Side-chain changes in a minibinder against a PIN domain-containing protein

The target was a PIN domain-containing protein from the TACK group.

Target sequence: MSVYDTRFFFEHYYSRDEETLKRTKTELRRRGRKYVSSVTIHEVYRLTLEKEGRAVAELRVSLLEKDFKVIPVDAELAKLSAELRHKYRIPMADSIIAATAKRLSAACVTDDPHLTRIKEIKTRWI

Starting binder sequence: DDEDMFELKRRVVEILKENPGDDEKAKIFIKKNASKKQSGRLLDMLAKLNTEVRFRLELVEAQQ

Folding the sequences together gives this model.
Amino acid sequence: MSVYDTRFFFEHYYSRDEETLKRTKTELRRRGRKYVSSVTIHEVYRLTLEKEGRAVAELRVSLLEKDFKVIPVDAELAKLSAELRHKYRIPMADSIIAATAKRLSAACVTDDPHLTRIKEIKTRWI
Amino acid sequence: DDEDMFELKRRVVEILKENPGDDEKAKIFIKKNASKKQSGRLLDMLAKLNTEVRFRLELVEAQQ
């Protein structure tokens, strides 16, 4: 089981490095349940709106929603994320992604130092 | 993007949604409806988006 940091999708959609694109594609072929936070849906939609426009953003996010299980931020997850944010002094979005990984006992797919230094979660990168 | 480009993008995406993984009808639409300047941008967008859709279709088939 894996929870994907928004950074993974930004690399998959926009990297100009062929080796990176091979790695993101190989990751998507992995077996196992794949998860994203609803905050990642927000971030992908907003960036795609900016770069490509609404029609592309709607389609791209609809495909994400089919291929990943989207985890909403309920009150209990919000509180867990706030504790992680307070302890580690990380941005709110990172704390929500980390809390999602902790709740699910899933590895978080990321190379972001904000996430890799959190002792309560396991991280890996592509 | 002006209003023409916005509407052209919307229609291209809609055609691709109706024909996932097959960009031929969207290419025909672009040829008939876009200026030469607009066509370059639309074809680049279409190629990128169709590649994403085709890759997703590959993943779905491999999981069956």

All structures and binding effects described here were computed, and experiments would be needed to confirm them.

Trial 1 applied M45W+K48F to helix 3 of the starting binder, the first template. M45 had rested on target V56, while K48 had hydrogen-bonded to the backbone of target Y13, touched Y14 and formed a salt bridge with target E52. The variant came out far behind in the prediction and was dropped. It could not be placed reliably on the target. The aromatic rings may have been too bulky, though neither mutation could be blamed alone.

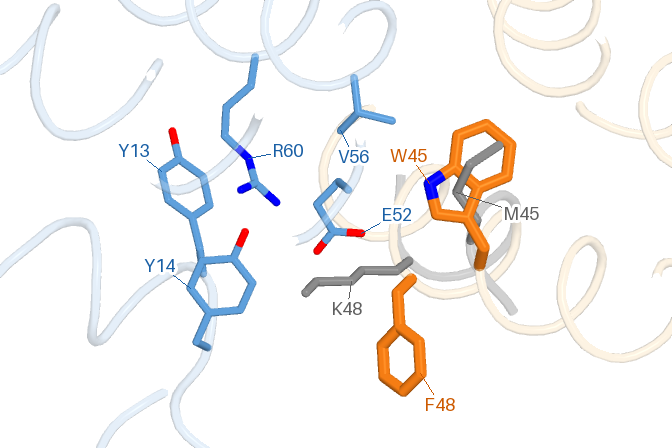
M45W+K48F laid onto the earlier pose, with old side chains in gray, new ones in orange and target Y13, Y14, E52, V56 and R60 in blue. These views use one predicted model apiece and draw its polar contacts as dashes; the text goes by what most predictions agree on, which may be fewer bonds.

Trial 2 made V53L, at a helix 3 valine that only grazed target L59 and L63. The mutation was predicted to be highly advantageous, and this variant became the template. The leucine merely brushed target L63, and binder R56 lost its contact with target K66, so the contacts did not explain the gain. One possibility is that leucine, which suits a helix better than valine, steadied this segment.

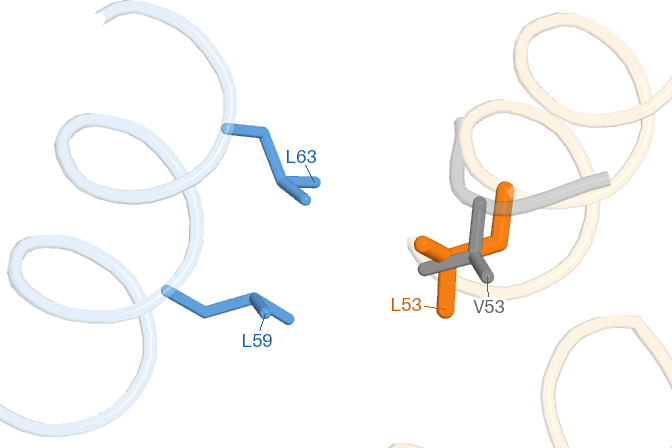
V53L beside target L59 and L63.

Trial 3 introduced R56I in helix 3, where the arginine lay against target L63 and D67 and formed a salt bridge with D67. The variant was predicted to bind far worse. Isoleucine still touched both residues, and some packing appeared elsewhere, including binder L59 against target D67. The salt bridge was gone, however, and nonpolar contact apparently could not replace it.

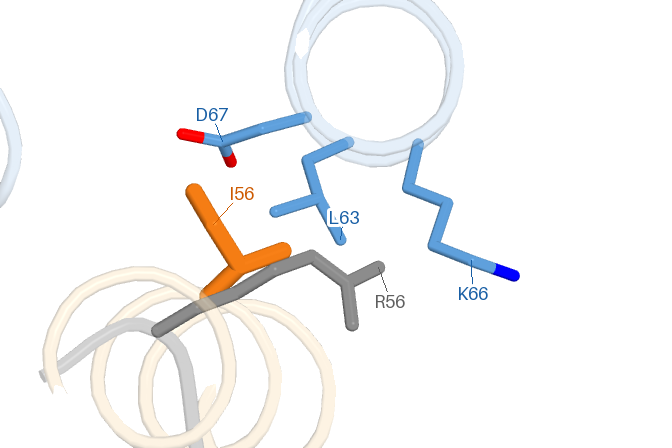
R56I with target L63, K66 and D67.

In trial 4, E52G removed a helix 3 side chain that rested on target Y13 and paired with the positive charge of target R60. The prediction put it far behind the template. Glycine only skimmed target L63, and the binder shifted: its K9 and K48 lost their polar links to target E52, while its F6 moved against target E52 and G53. Losing the salt bridge probably mattered, and glycine may also have loosened the helix.

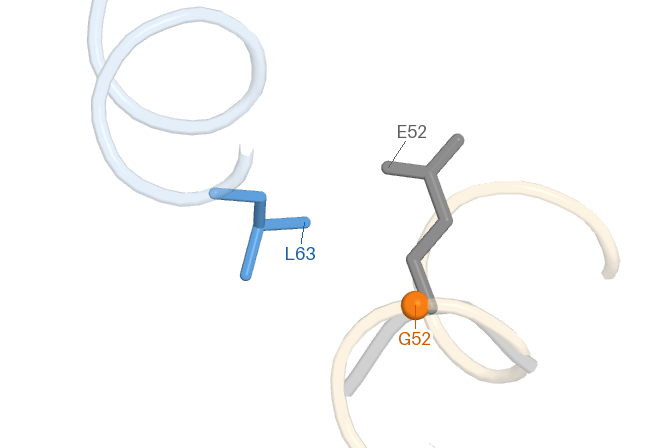
E52G near target L63, with the old binder laid onto the new pose.

Trial 5 tested K48M. Besides its contacts with target Y13, Y14 and E52, this lysine sat close to the like charge of target R60. Methionine came out ahead in the prediction and joined V53L in the template. It packed against target E52, and binder L49 gained contact with target L59. Relief of the repulsion from R60 may have outweighed the lost hydrogen bond and salt bridge, with a flexible chain perhaps fitting more easily than the ring tried in trial 1.

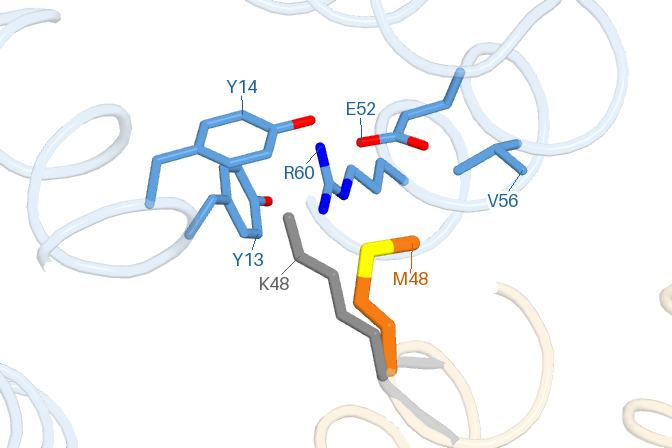
K48M among target Y13, Y14, E52, V56 and R60.

Trial 6 moved to helix 1 with V13M, replacing a valine that sat against target A55 and L59. This was predicted to be severely damaging. No dependable bound arrangement emerged, so there were no new contacts to interpret. The space between the helices may have suited a short side chain and left too little room for methionine.

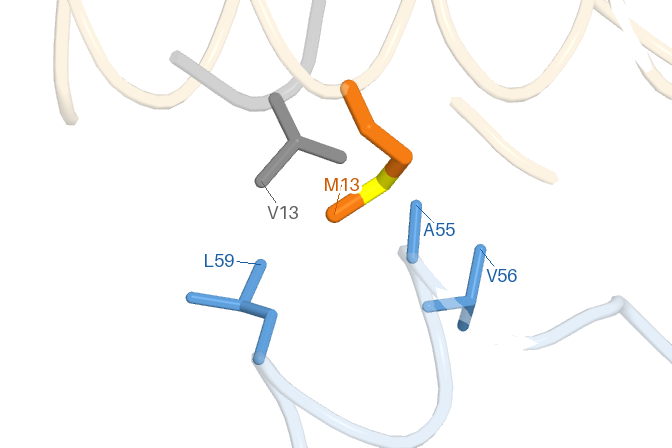
V13M facing target A55, V56 and L59.

Trial 7 made R56L, exchanging the arginine that touched target L63 and bridged to D67 for leucine. Predicted binding was much worse, and the binder's position on the target was uncertain. Since leucine is a good helix former, the result pointed toward the loss of arginine's charge or reach as the problem shared with R56I.

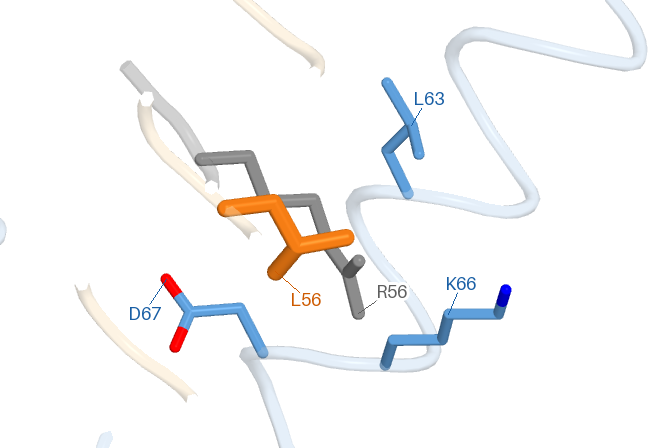
R56L with target L63, K66 and D67.

Trial 8 combined F6E+K17M in helix 1, where F6 had leaned on target R54 and K17 on target L59. The pair was predicted to bind better, and both mutations entered the template. E6 packed against target G53 and R54 and hydrogen-bonded to the backbone of R54 and A55. M17 kept the contact with target L59, while binder V13 lost touch with target A55. Glutamate can cap exposed backbone groups at the start of a helix, and methionine is a natural neighbor for leucine, but this trial could not separate their contributions.

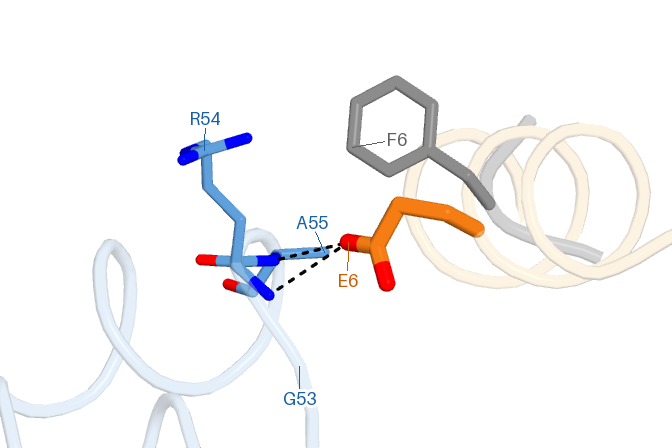
F6E beside target G53, R54 and A55.

Trial 9 tested F55H, at a helix 3 ring that lay across target H12, K25 and L28. The variant fell behind in the prediction. Histidine retained only the contact with K25, and the salt bridge from binder E58 to target R29 also disappeared. The smaller, more polar ring probably covered this patch less well than phenylalanine.

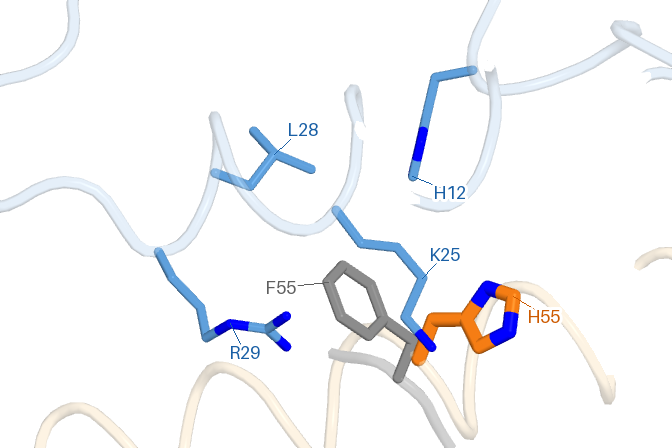
F55H with target H12, K25, L28 and R29.

Trial 10 paired K9L+R10Y in helix 1. K9 had hydrogen-bonded to the backbone of target E52, and R10 had scarcely reached target A55. Together the mutations were predicted to be damaging. L9 packed on target A55 and V56, and Y10 lay against target R54, A55 and E58, hydrogen-bonding to the last. Binder E6 gained a salt bridge with target R54 but lost its hydrogen bond to that residue's backbone and its packing on G53 and R54. The lost backbone bonds may have outweighed the added contacts, although the cost could not be assigned to either mutation.

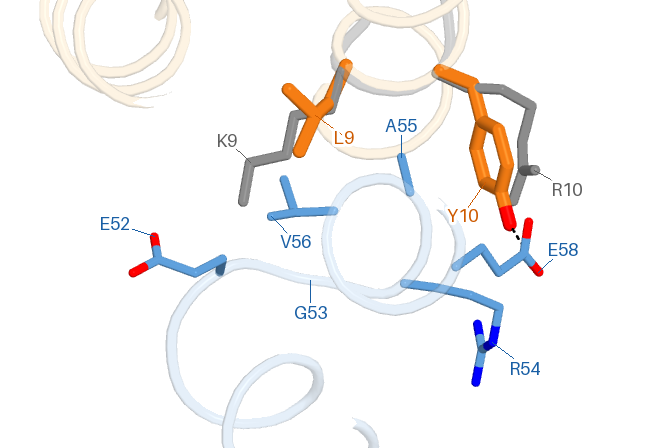
K9L+R10Y along target E52, G53, R54, A55, V56 and E58.

Trial 11 repeated R56L on the template that now carried F6E+K17M, where R56 still touched target L63 and paired with D67. It came out far behind in the prediction. This time the complex could be modelled, with both L56 and binder L53 packed against target L63. Position 56 no longer engaged D67, which again suggested that the charge pair was what counted.

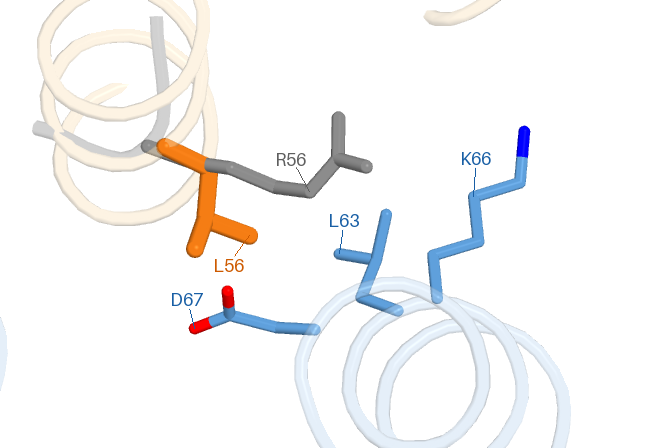
R56L near target L63, K66 and D67.

Trial 12 put R56I into the same template, again replacing the arginine that met target L63 and D67. A large loss of binding was predicted. Isoleucine touched only L63. Both hydrophobic replacements had now fared poorly in different backgrounds, as would be expected if target D67 needed a positive partner.

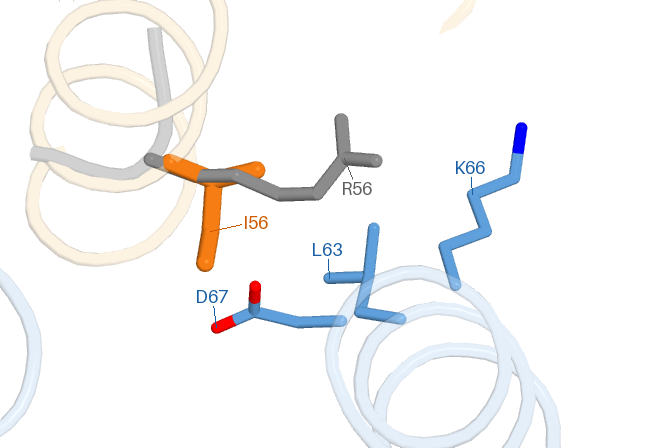
R56I near target L63, K66 and D67.

Trial 13 made E58V toward the end of helix 3, where the binder's glutamate formed a salt bridge with target R29. The variant was predicted to bind worse. Valine made only glancing contact with R29, while binder V13 regained target A55. A short, uncharged side chain presumably had little to offer the arginine.

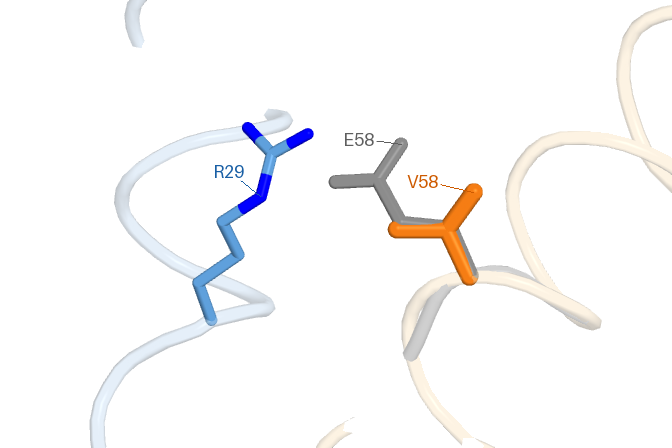
E58V opposite target R29.

In trial 14, E52R reversed the charge of the binder residue that rested on target Y13 and bridged to target R60. The prediction placed this variant far behind, with no trustworthy bound position. Repulsion between the two arginines was a likely cause. Taken with E52G, the result suggested that this site called for a negative charge.

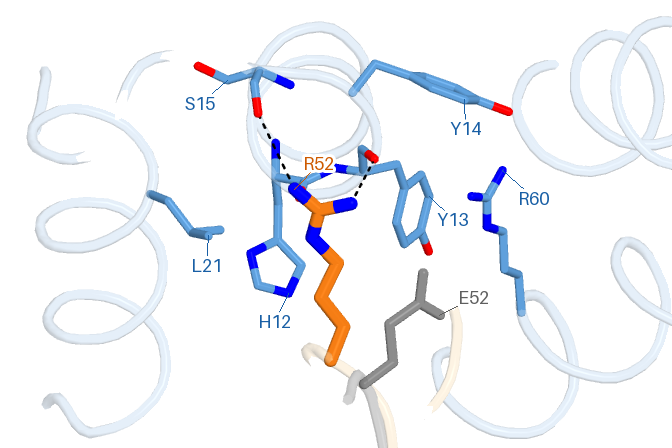
E52R among target H12, Y13, Y14, S15, L21 and R60.

Trial 15 reversed another charge with E6K, at the helix 1 glutamate that touched target G53 and R54 and bonded to the backbone of R54 and A55. The mutation was predicted to be tolerated, with no clear gain or loss, so the template kept E6. Lysine made no lasting contact with the target, and binder V13 again reached target A55. The glutamate's hydrogen bonds apparently added little net benefit, perhaps because water could satisfy the same groups.

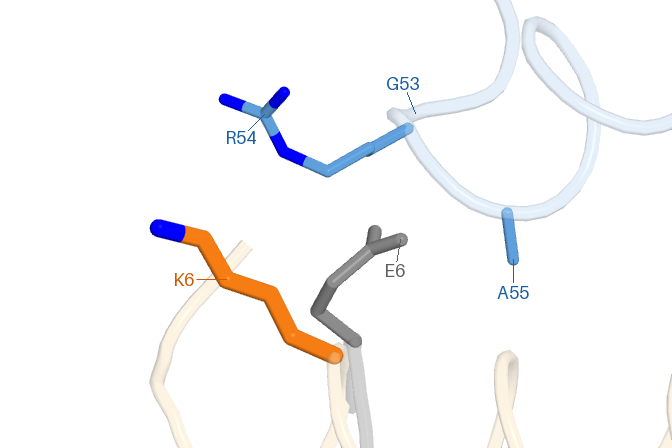
E6K beside target G53, R54 and A55.

Trial 16 combined F55V+E58Q, changing both the ring that covered target H12, K25 and L28 and the glutamate paired with target R29. This variant came out behind in the prediction. V55 reached only K25, and Q58 held no steady contact. Either loss could have contributed, since single mutations at each position had already been unfavorable.

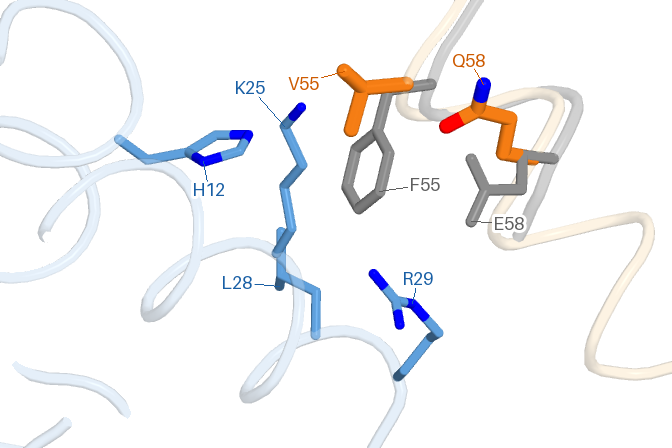
F55V+E58Q with target H12, K25, L28 and R29.

Trial 17 tried E6R, at the glutamate lying next to target G53, R54 and A55. Predicted binding was essentially unchanged, and the template stayed as it was. Like lysine, arginine found no stable partner, while binder V13 touched target A55. The side chain may have been free to turn toward solvent, away from the like charge of target R54.

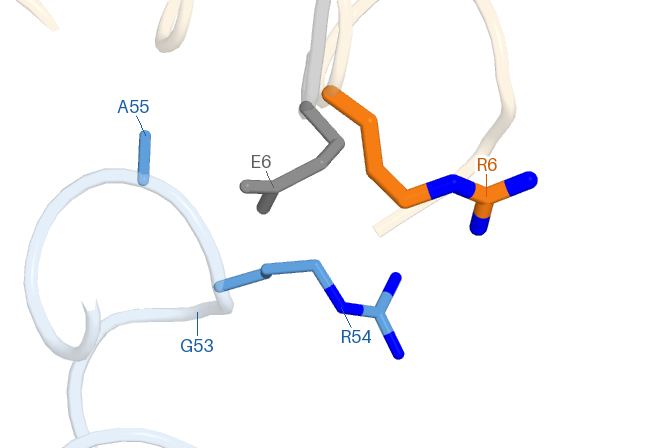
E6R next to target G53, R54 and A55.

Trial 18 made E6I, swapping the same backbone-bonding glutamate for a nonpolar residue. The variant came out level with the template in the prediction and was not carried forward. Isoleucine had no persistent target contact, and binder V13 once more met target A55. Such tolerance suggested that the gain in trial 8 owed more to K17M or to removing F6 than to glutamate itself, though neither possibility was tested alone.

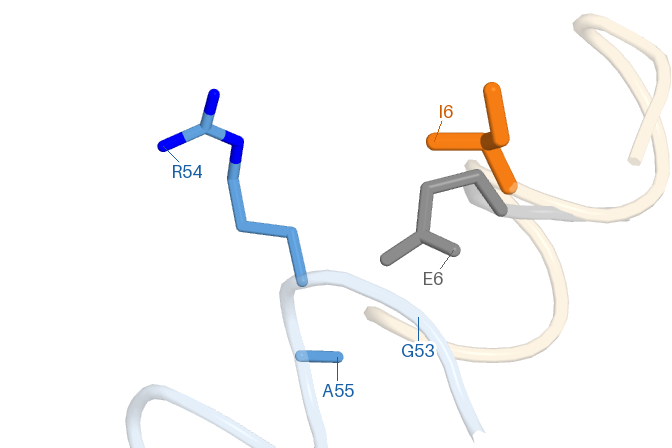
E6I with target G53, R54 and A55.

Trial 19 introduced E58W, placing a large ring where the binder's glutamate had paired with target R29. It was predicted to be strongly damaging. Tryptophan did pack against R29, but that contact evidently did not substitute for the salt bridge. The contacts did not explain why it fared worse than valine.

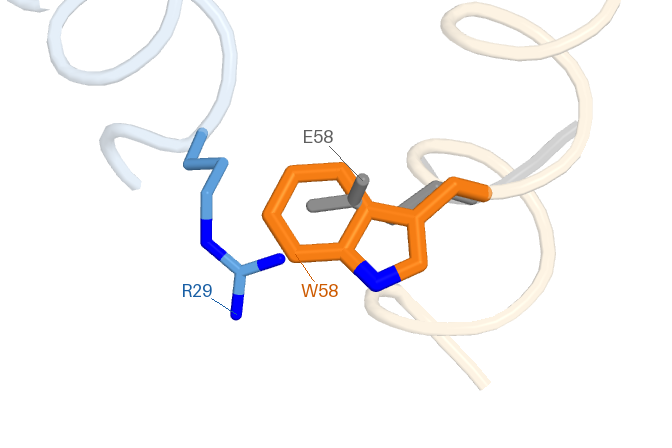
E58W opposite target R29.

The best design overall was the template established in trial 8, carrying F6E+K17M+K48M+V53L. It was predicted to bind far better than the starting binder, and its interface was modelled with confidence.

Final binder sequence: DDEDMEELKRRVVEILMENPGDDEKAKIFIKKNASKKQSGRLLDMLAMLNTELRFRLELVEAQQ

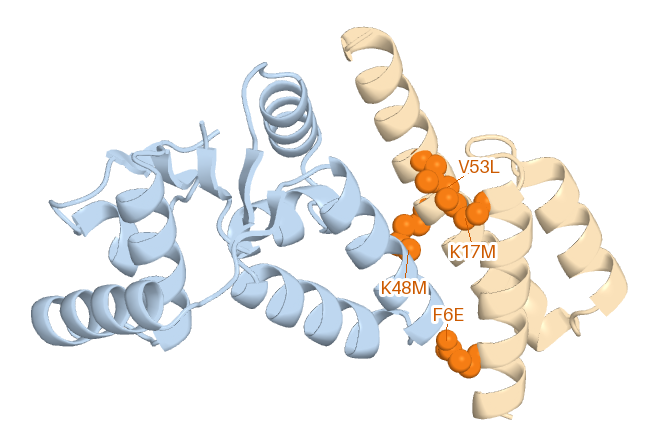
The final complex, with the target in pale blue, the binder in pale orange and side chains that differ from the start as orange spheres.

Against this target, the predictions favored a binder whose helix 3 offered complementary charges: E52 for target R60, R56 for target D67 and E58 for target R29. Every replacement tried at binder positions 52 and 56 carried a large predicted cost, and position 58 also did best with its charge intact. At binder position 55, phenylalanine was preferred over smaller or more polar side chains for covering target H12, K25 and L28.

The favored design also laid nonpolar side chains along a target helix, with binder V13, M17, M45 and L49 covering target V56 and L59, while binder L59 rested on target L28 and R29. The predictions preferred methionine to lysine at binder position 48, leucine to valine at 53, and compact valine to methionine at 13. Position 6 accepted acidic, basic and nonpolar residues alike. They argued against the aromatic pair at 45 and 48, against K9L+R10Y, and most consistently against trading the salt bridges at 52, 56 and 58 for other contacts.